The target was Tail protein.

Target sequence: MKINAKNYFKIDKTADVTPTNNIIRLATKVQIGMLESQDTEKEITELDAMKDGLELQDDMADFVQRVMRYTDKQMNTINDTVSIDKFGEGVGYLIMRLNGISDADIKLSEQKQRKAIEDSKASK

Starting minibinder sequence: SKAEQLKEIRKILVVDLNYGIIRFIRVREGKKINKKEAIKESKKAIAQLEQLKKDLKEIKKGIAPELEEDHEILRKATKLKLKLFKMLLKAAQS

The predicted pose of the binder on its target:
Amino acid sequence: MKINAKNYFKIDKTADVTPTNNIIRLATKVQIGMLESQDTEKEITELDAMKDGLELQDDMADFVQRVMRYTDKQMNTINDTVSIDKFGEGVGYLIMRLNGISDADIKLSEQKQRKAIEDSKASK
Amino acid sequence: SKAEQLKEIRKILVVDLNYGIIRFIRVREGKKINKKEAIKESKKAIAQLEQLKKDLKEIKKGIAPELEEDHEILRKATKLKLKLFKMLLKAAQS
């Protein structure tokens, strides 16, 4: 499949990606880590939380680089210029594409969520 | 087939449910939200995830050894998303 993540990582490159078992396993590990990182009710030490956060960031960067075949220089540029929030959105985008979700469907999902926020007008 | 059922569950877990929860949490932390819409979407997601949890329980009965790892991964993802949507619902109702 062909993937371009310019809207998230600011690099205009189309990768021709084969969703191999290894890539899908890494995508799933990353997804679970992202879900776990949002669980504020789990009881872990602050040190364990820091170790988990560093591992997740390493896994996310490795995942992005493997999927998009970005060079180390390109990954450094992303790390220097893309916000943590936007980087996470880009990782989520890649996970959805690898599971067969189209760009059109992802865009519709994003529009639906943004409409709910804009209709609230509370965050202006 | 059980393999096809697991593939379908994986799609559900990564698409609207996963994307929606991540985006919604970030907006709530940095922006005001429509509580009625948040409650509605959380209840819908919880009902769907409870059904996926039941489906995964049935799929496990007599599951082929080569599918066991995929099943466990999806079971964990379903449990985590269900917990997160319940937390979101509780916060939106308060």
């Amino acid at each position: 499949m062909k993937i371009n993540a310019k809207n998230y990582f600011k690099i205009d490159k189309t990768a021709d990606v084969t969703p191999t078992n290894n890539i899908i396993r890494l995508a799933t590990k990353v997804q679970i880590g992202m879900l776990e990182s949002q669980d504020t009710e789990k009881e872990i030490t602050e040190l364990d939380a820091m170790k988990d956060g560093l591992e997740l960031q390493d896994d996310m960067a490795d995942f992005v680089q493997r999927v998009m075949r970005y060079t180390d220089k390109q990954m450094n540029t992303i790390n220097d210029t893309v916000s943590i929030d936007k980087f996470g959105e880009g990782v989520g985008y890649l996970i959805m594409r690898l599971n067969g979700i189209s760009d059109a469907d992802i865009k519709l999902s994003e529009q639906k969520q943004r409409k709910a926020i804009e209709d609230s007008k509370a965050s202006k | 087939s059980k393999a096809e059922q697991l593939k379908e569950i994986r799609k559900i877990l990564v698409v609207d449910l996963n994307y929606g929860i991540i985006r919604f949490i970030r907006v709530r932390e940095g922006k005001k939200i429509n509580k009625k819409e948040a409650i509605k979407e959380s209840k819908k997601a919880i009902a769907q995830l409870e059904q996926l949890k039941k489906d995964l329980k049935e799929i496990k009965k007599g599951i082929a050894p080569e599918l066991e790892e995929d099943h466990e991964i999806l079971r964990k993802a379903t449990k985590l998303k269900l917990k997160l949507f319940k937390m979101l619902l509780k916060a939106a109702q308060s």

All structures and binding outcomes described here were computed, not measured.

## Mutant 1

Substituting binder leucine 17 to alanine and isoleucine 25 to lysine had a large positive predicted effect. In the binder's first helix, Ala17 packed against target Met96, whereas leucine had lacked a steady partner. Ile25 had rested on target Gln38; lysine made a backbone hydrogen bond to it and a salt bridge with target Asp85. Charge pairing plausibly helped, although neither substitution was tested alone. This mutant became the current lead.

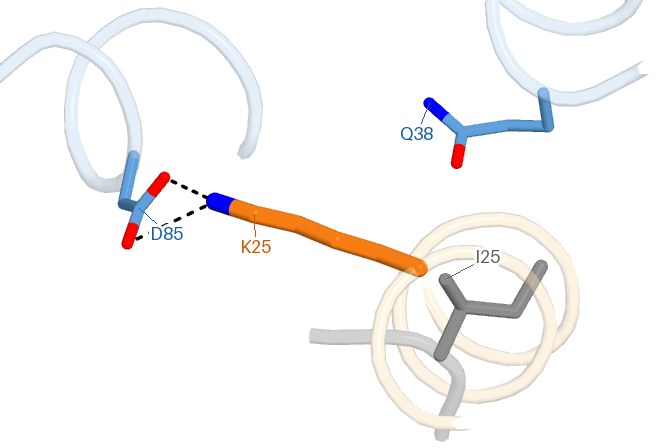
Binder isoleucine 25 to lysine, with the old side chain in gray, the new one in orange and target Gln38 and Asp85 in blue. Only one of the repeated predictions is pictured each time, with dashes for its possible hydrogen bonds; the text goes by what most predictions agree on, which may be fewer bonds.

## Mutant 2

Changing binder lysine 25 to glutamate gave a mutant that scored below the current lead. Glutamate still hydrogen-bonded to target Gln38, but the salt bridge with target Asp85 gave way to two neighboring negative charges. Repulsion was a likely cause, and Lys25 was retained.

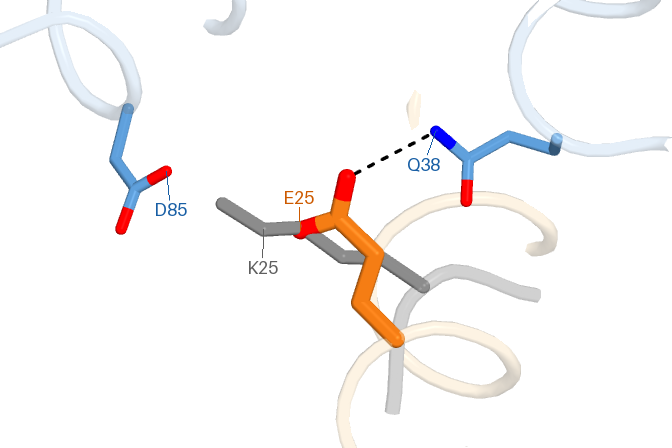
Binder lysine 25 to glutamate, beside target Gln38 and Asp85.

## Mutant 3

The mutant carrying asparagine 18 to leucine was predicted to bind more weakly than the current lead. On the binder's first helix, Asn18 had touched target Glu89 and Gly92 and hydrogen-bonded to the Glu89 backbone. Leucine, whose side chain cannot form that bond, kept only the Glu89 packing, which may explain the decline. Asn18 stayed.

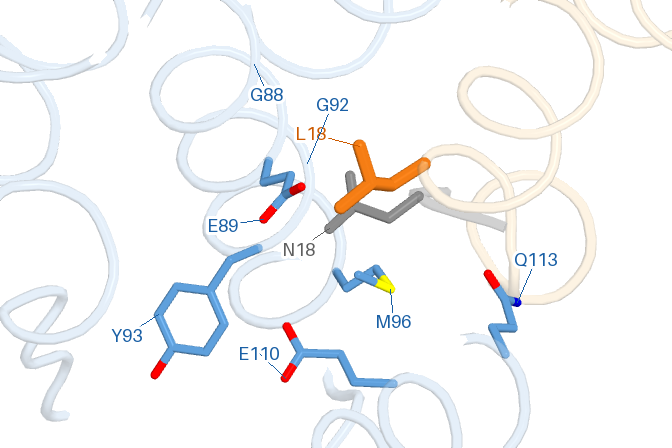
Binder asparagine 18 to leucine, among target residues including Glu89, Gly92 and Met96.

## Mutant 4

Together, binder arginine 28 to lysine and lysine 83 to arginine greatly underperformed the current lead in silico. First-helix Arg28 had hydrogen-bonded to target Gln38 and packed against it and Thr40, while the shorter lysine found no stable partner. Third-helix Arg83 preserved the salt bridge with target Asp39 and added one with Glu41. Losing the arginine at 28 seemed the likelier cause, but the effects were not separated. Neither substitution was kept.

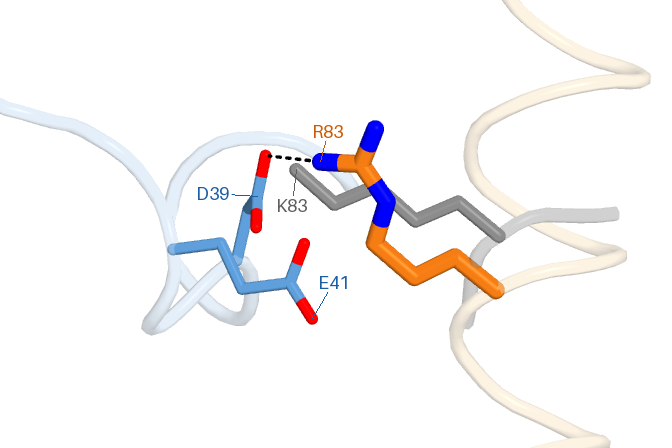
Binder lysine 83 to arginine, near target Asp39 and Glu41.

## Mutant 5

The predicted effect of binder lysine 81 to arginine was strongly negative, and it was discarded. Both residues lay against target Leu35 from the third helix. Elsewhere, binder Arg10 switched its hydrogen bond from target Asn99 to Thr28, and binder Ala17 left target Met96. The bulkier charged group may have shifted the binder, though the local contacts offered no explanation.

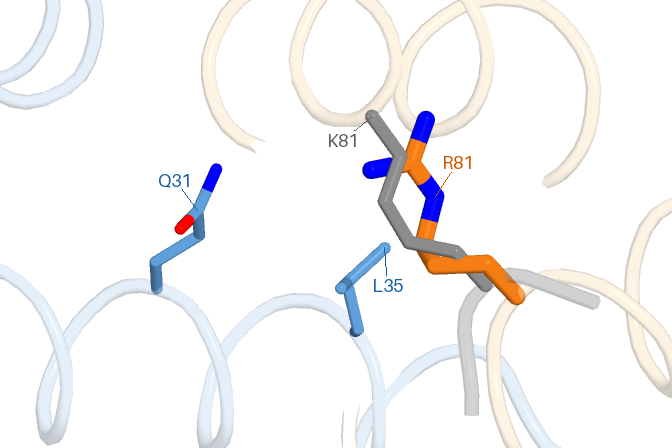
Binder lysine 81 to arginine, with target Gln31 and Leu35.

## Mutant 6

A mutant combining valine 14 to threonine and isoleucine 33 to valine scored far below the current lead. Val14, in the binder's first helix, had packed against target Ile95 and Asn99; threonine retained only Ile95. Binder loop residue 33 grazed target Ser120 in either form. A hydroxyl may have suited the largely nonpolar site around 14 poorly, but this was not isolated. Both substitutions were dropped.

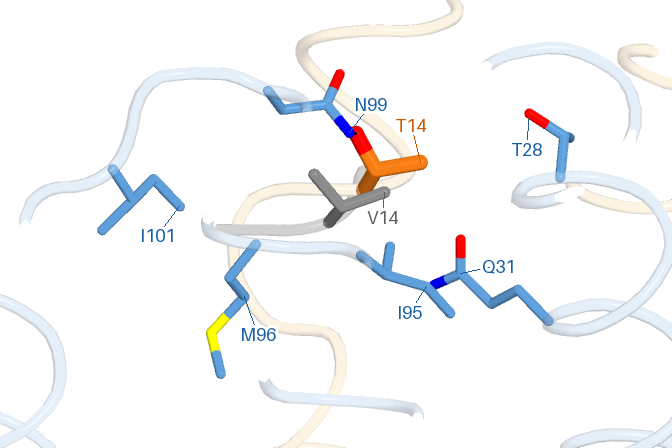
Binder valine 14 to threonine, near target residues including Ile95, Met96 and Asn99.

## Mutant 7

With valine 14 to isoleucine alone, the binder was predicted to bind far worse than the current lead. Isoleucine kept target Ile95 and Asn99 and also reached Met96. However, binder Arg10 lost its hydrogen bond to target Asn99, and binder Phe24 left target Leu35. In this background, the extra bulk may have disturbed other contacts. Val14 remained.

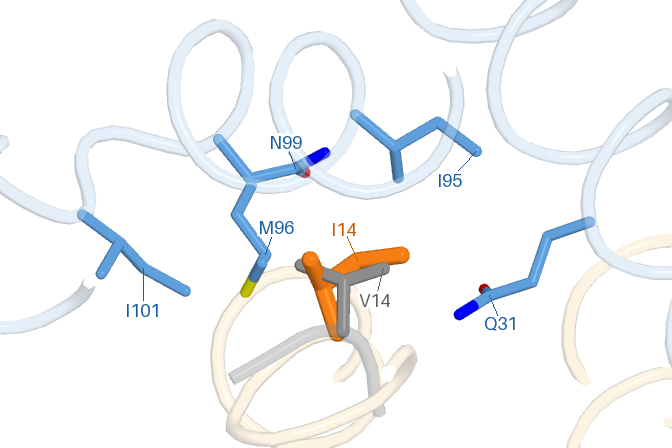
Binder valine 14 to isoleucine, with target Gln31, Ile95, Met96, Asn99 and Ile101.

## Mutant 8

Binder leucine 74 to phenylalanine underperformed the current lead in silico by a wide margin and was rejected. Both third-helix side chains only brushed target Thr28. Binder Phe24 and Ala77 lost their packing against target Leu35 and Ile32, respectively, so the ring may have acted indirectly by altering how the helices sat.

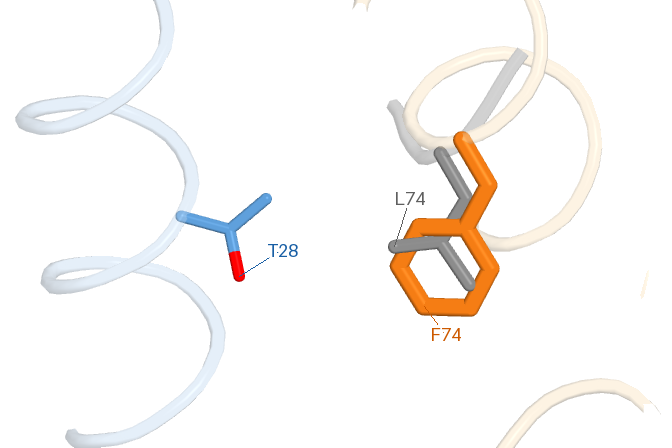
Binder leucine 74 to phenylalanine, beside target Thr28.

## Mutant 9

Pairing binder arginine 10 to methionine with glutamate 66 to tryptophan had a negative predicted effect. First-helix Arg10 had contacted target Ile24 and hydrogen-bonded to Asn99; methionine touched target Thr28 and Asn99 without that bond. Third-helix Glu66 had skimmed target Arg25, while tryptophan made no lasting contact. Either loss could have contributed, and the current lead stood.

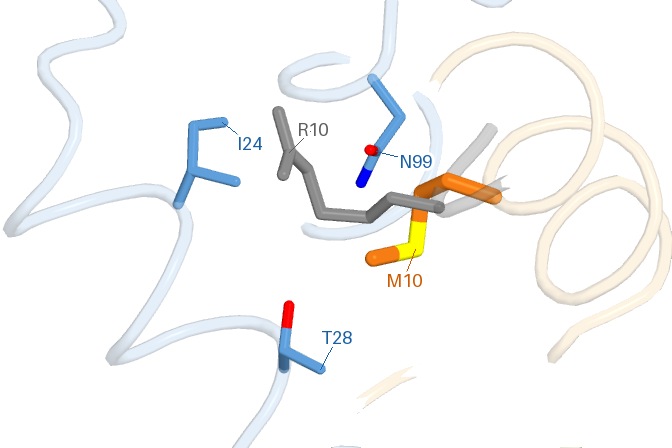
Binder arginine 10 to methionine, with target Ile24, Thr28 and Asn99.

## Mutant 10

The mutant carrying isoleucine 73 to leucine was predicted to bind much more tightly than the current lead. In the binder's third helix, isoleucine had rested on target Thr28, whereas leucine lay against target Arg25, Lys29 and Ile32. Binder Glu69 also gained a salt bridge with target Lys29. Branching farther from the backbone apparently fitted this target helix better. This mutant became the current lead.

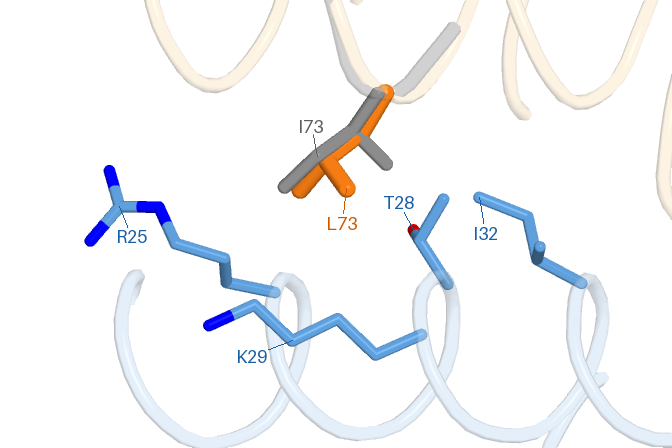
Binder isoleucine 73 to leucine, with target Arg25, Thr28, Lys29 and Ile32.

## Mutant 11

Binder leucine 73 to aspartate scored below the current lead. Aspartate formed a salt bridge with target Lys29 and still touched Ile32, but no longer packed against Arg25, which also lost its salt bridge with binder Asp70. The new charge pair seemingly could not replace leucine's nonpolar fit, and Leu73 was kept.

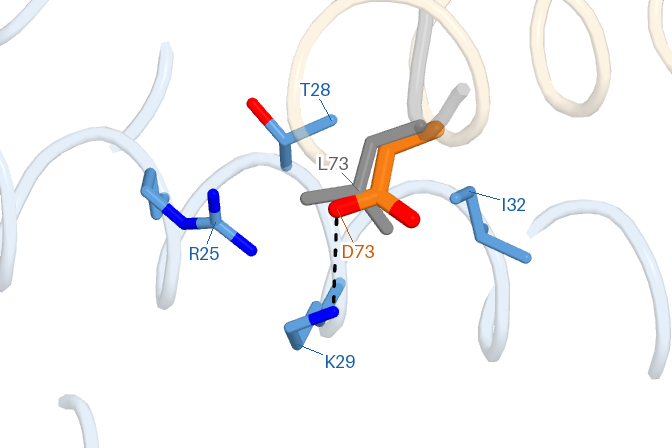
Binder leucine 73 to aspartate, with target Arg25, Thr28, Lys29 and Ile32.

## Mutant 12

The predicted effect of binder lysine 90 to arginine was about neutral. Late in the third helix, arginine formed a salt bridge with target Glu41, where lysine had no steady contact. Water competes for exposed charges, which may explain why the pair added little. The substitution was not adopted.

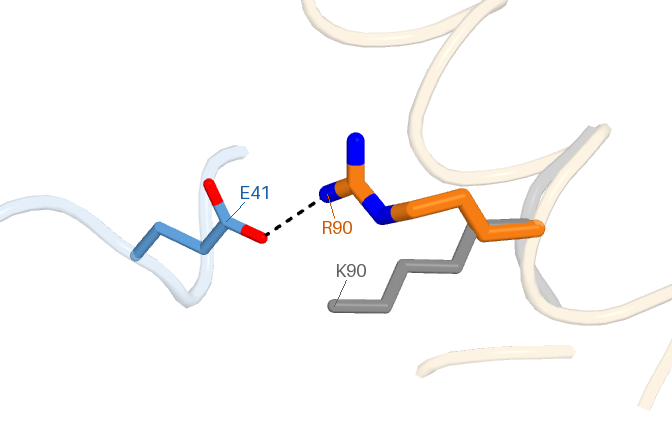
Binder lysine 90 to arginine, near target Glu41.

## Mutant 13

Binder arginine 26 to alanine with lysine 81 to alanine outperformed the current lead in silico. First-helix Arg26 had only grazed target Ile117 and Ser120, while alanine packed against Ile117. Residue 81 remained against target Leu35. Binder Val14 and Ala17 gained contact with target Gln31, although Ala17 left target Met96. Small nonpolar residues may have suited these hydrophobic partners better than long charged ones, but neither substitution could be credited alone. Both were carried forward.

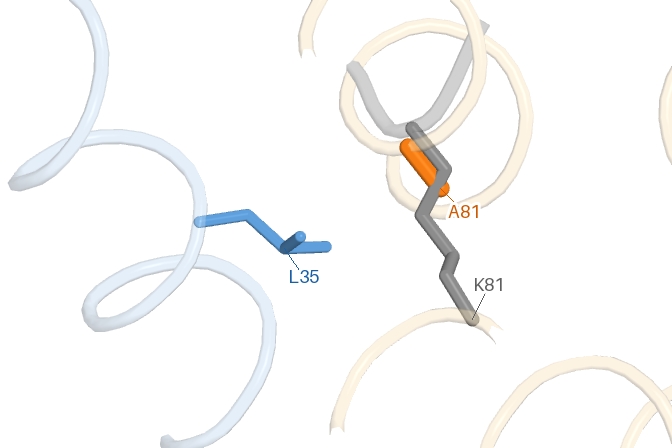
Binder lysine 81 to alanine, beside target Leu35.

## Mutant 14

A mutant with lysine 31 to valine and glutamate 41 to alanine scored about level with the current lead. Binder loop residue 31 lost its packing on target Ile117, and second-helix residue 41 lost its salt bridge with target Lys112. Those contacts may have been dispensable, or offset by new backbone hydrogen bonds from binder Ile33 and Asn34 to target Ser120. Neither substitution was retained.

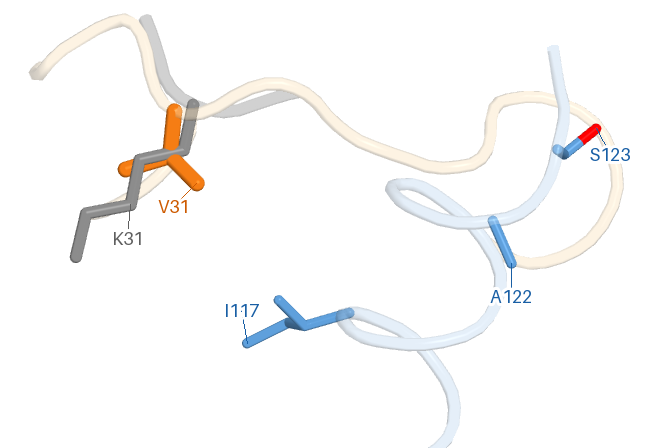
Binder lysine 31 to valine, with target Ile117, Ala122 and Ser123.

## Mutant 15

With asparagine 18 to valine and alanine 81 to phenylalanine, the binder was predicted to bind much more weakly than the current lead. The two positions still touched target Met96 and Leu35, respectively, but hydrogen bonds from binder Arg10 to target Asn99 and from binder Val14 to target Gln31 disappeared. Crowding at 81 would be consistent with mutant 5, although replacing Asn18 had also been unfavorable in mutant 3. Both were discarded.

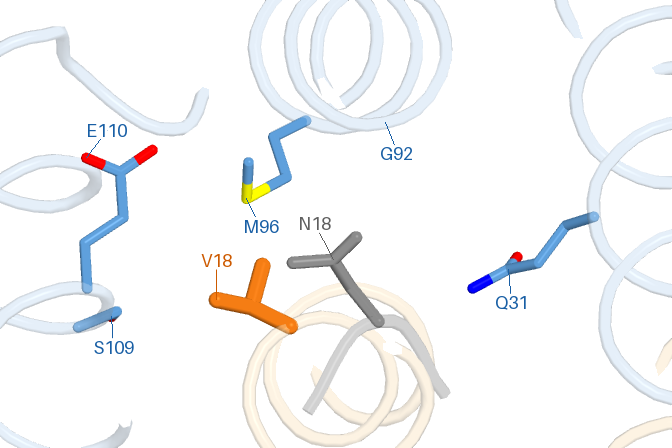
Binder asparagine 18 to valine, among target residues including Gln31, Gly92 and Met96.

## Mutant 16

Binder valine 14 to isoleucine with arginine 23 to asparagine left predicted binding essentially unchanged. Residue 14 kept its backbone hydrogen bond to target Gln31 and its packing on Ile95, Met96 and Asn99, but stopped packing on Gln31. First-helix residue 23 exchanged a hydrogen bond to target Gln113 for contact with Ile117. The contrast with mutant 7 could reflect either Asn23 or the substitutions adopted in between. The current lead stood.

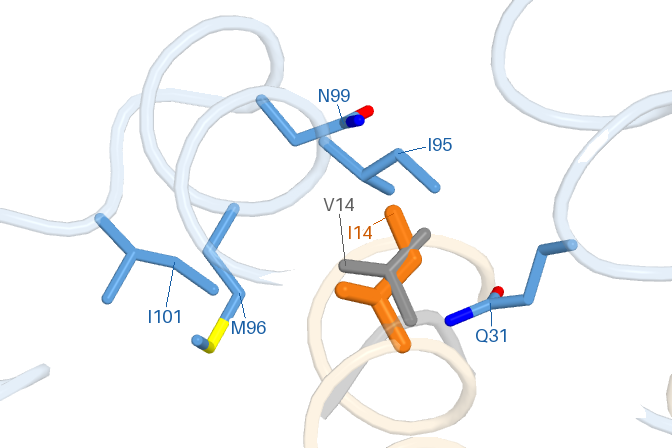
Binder valine 14 to isoleucine, near target Gln31, Ile95, Met96, Asn99 and Ile101.

## Final design

Mutant 13 was the best overall and scored far above the starting design. It carried leucine 17 to alanine, isoleucine 25 to lysine, arginine 26 to alanine, isoleucine 73 to leucine and lysine 81 to alanine.

Final sequence: SKAEQLKEIRKILVVDANYGIIRFKAVREGKKINKKEAIKESKKAIAQLEQLKKDLKEIKKGIAPELEEDHELLRKATKLALKLFKMLLKAAQS

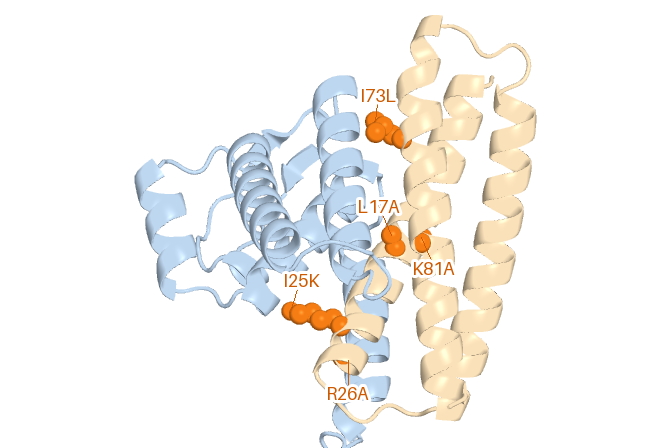
The final complex, with the target in pale blue, the binder in pale orange and side chains differing from the start as orange spheres.

## What the predictions favored

The predictions favored closely fitted nonpolar residues on the binder's first and third helices: leucine at 73 against target Arg25, Lys29 and Ile32, and valine at 14 against target Gln31, Ile95, Met96 and Asn99. Alanines at 17 and 81 faced target Leu35, and one at 26 faced target Ile117, although each was tested only in a pair.

Favored polar residues included binder Lys25 opposite target Asp85 and binder Asn18. Paired substitutions also supported keeping binder Arg10 and Arg28, which hydrogen-bonded to target Asn99 and Gln38, respectively.

The predictions disfavored acidic residues at binder positions 25 and 73, leucine at 18, phenylalanine at 74 and arginine at 81. Threonine at 14, valine at 18 and phenylalanine at 81 were suspect from paired substitutions, while tolerance of isoleucine at 14 depended on the surrounding sequence.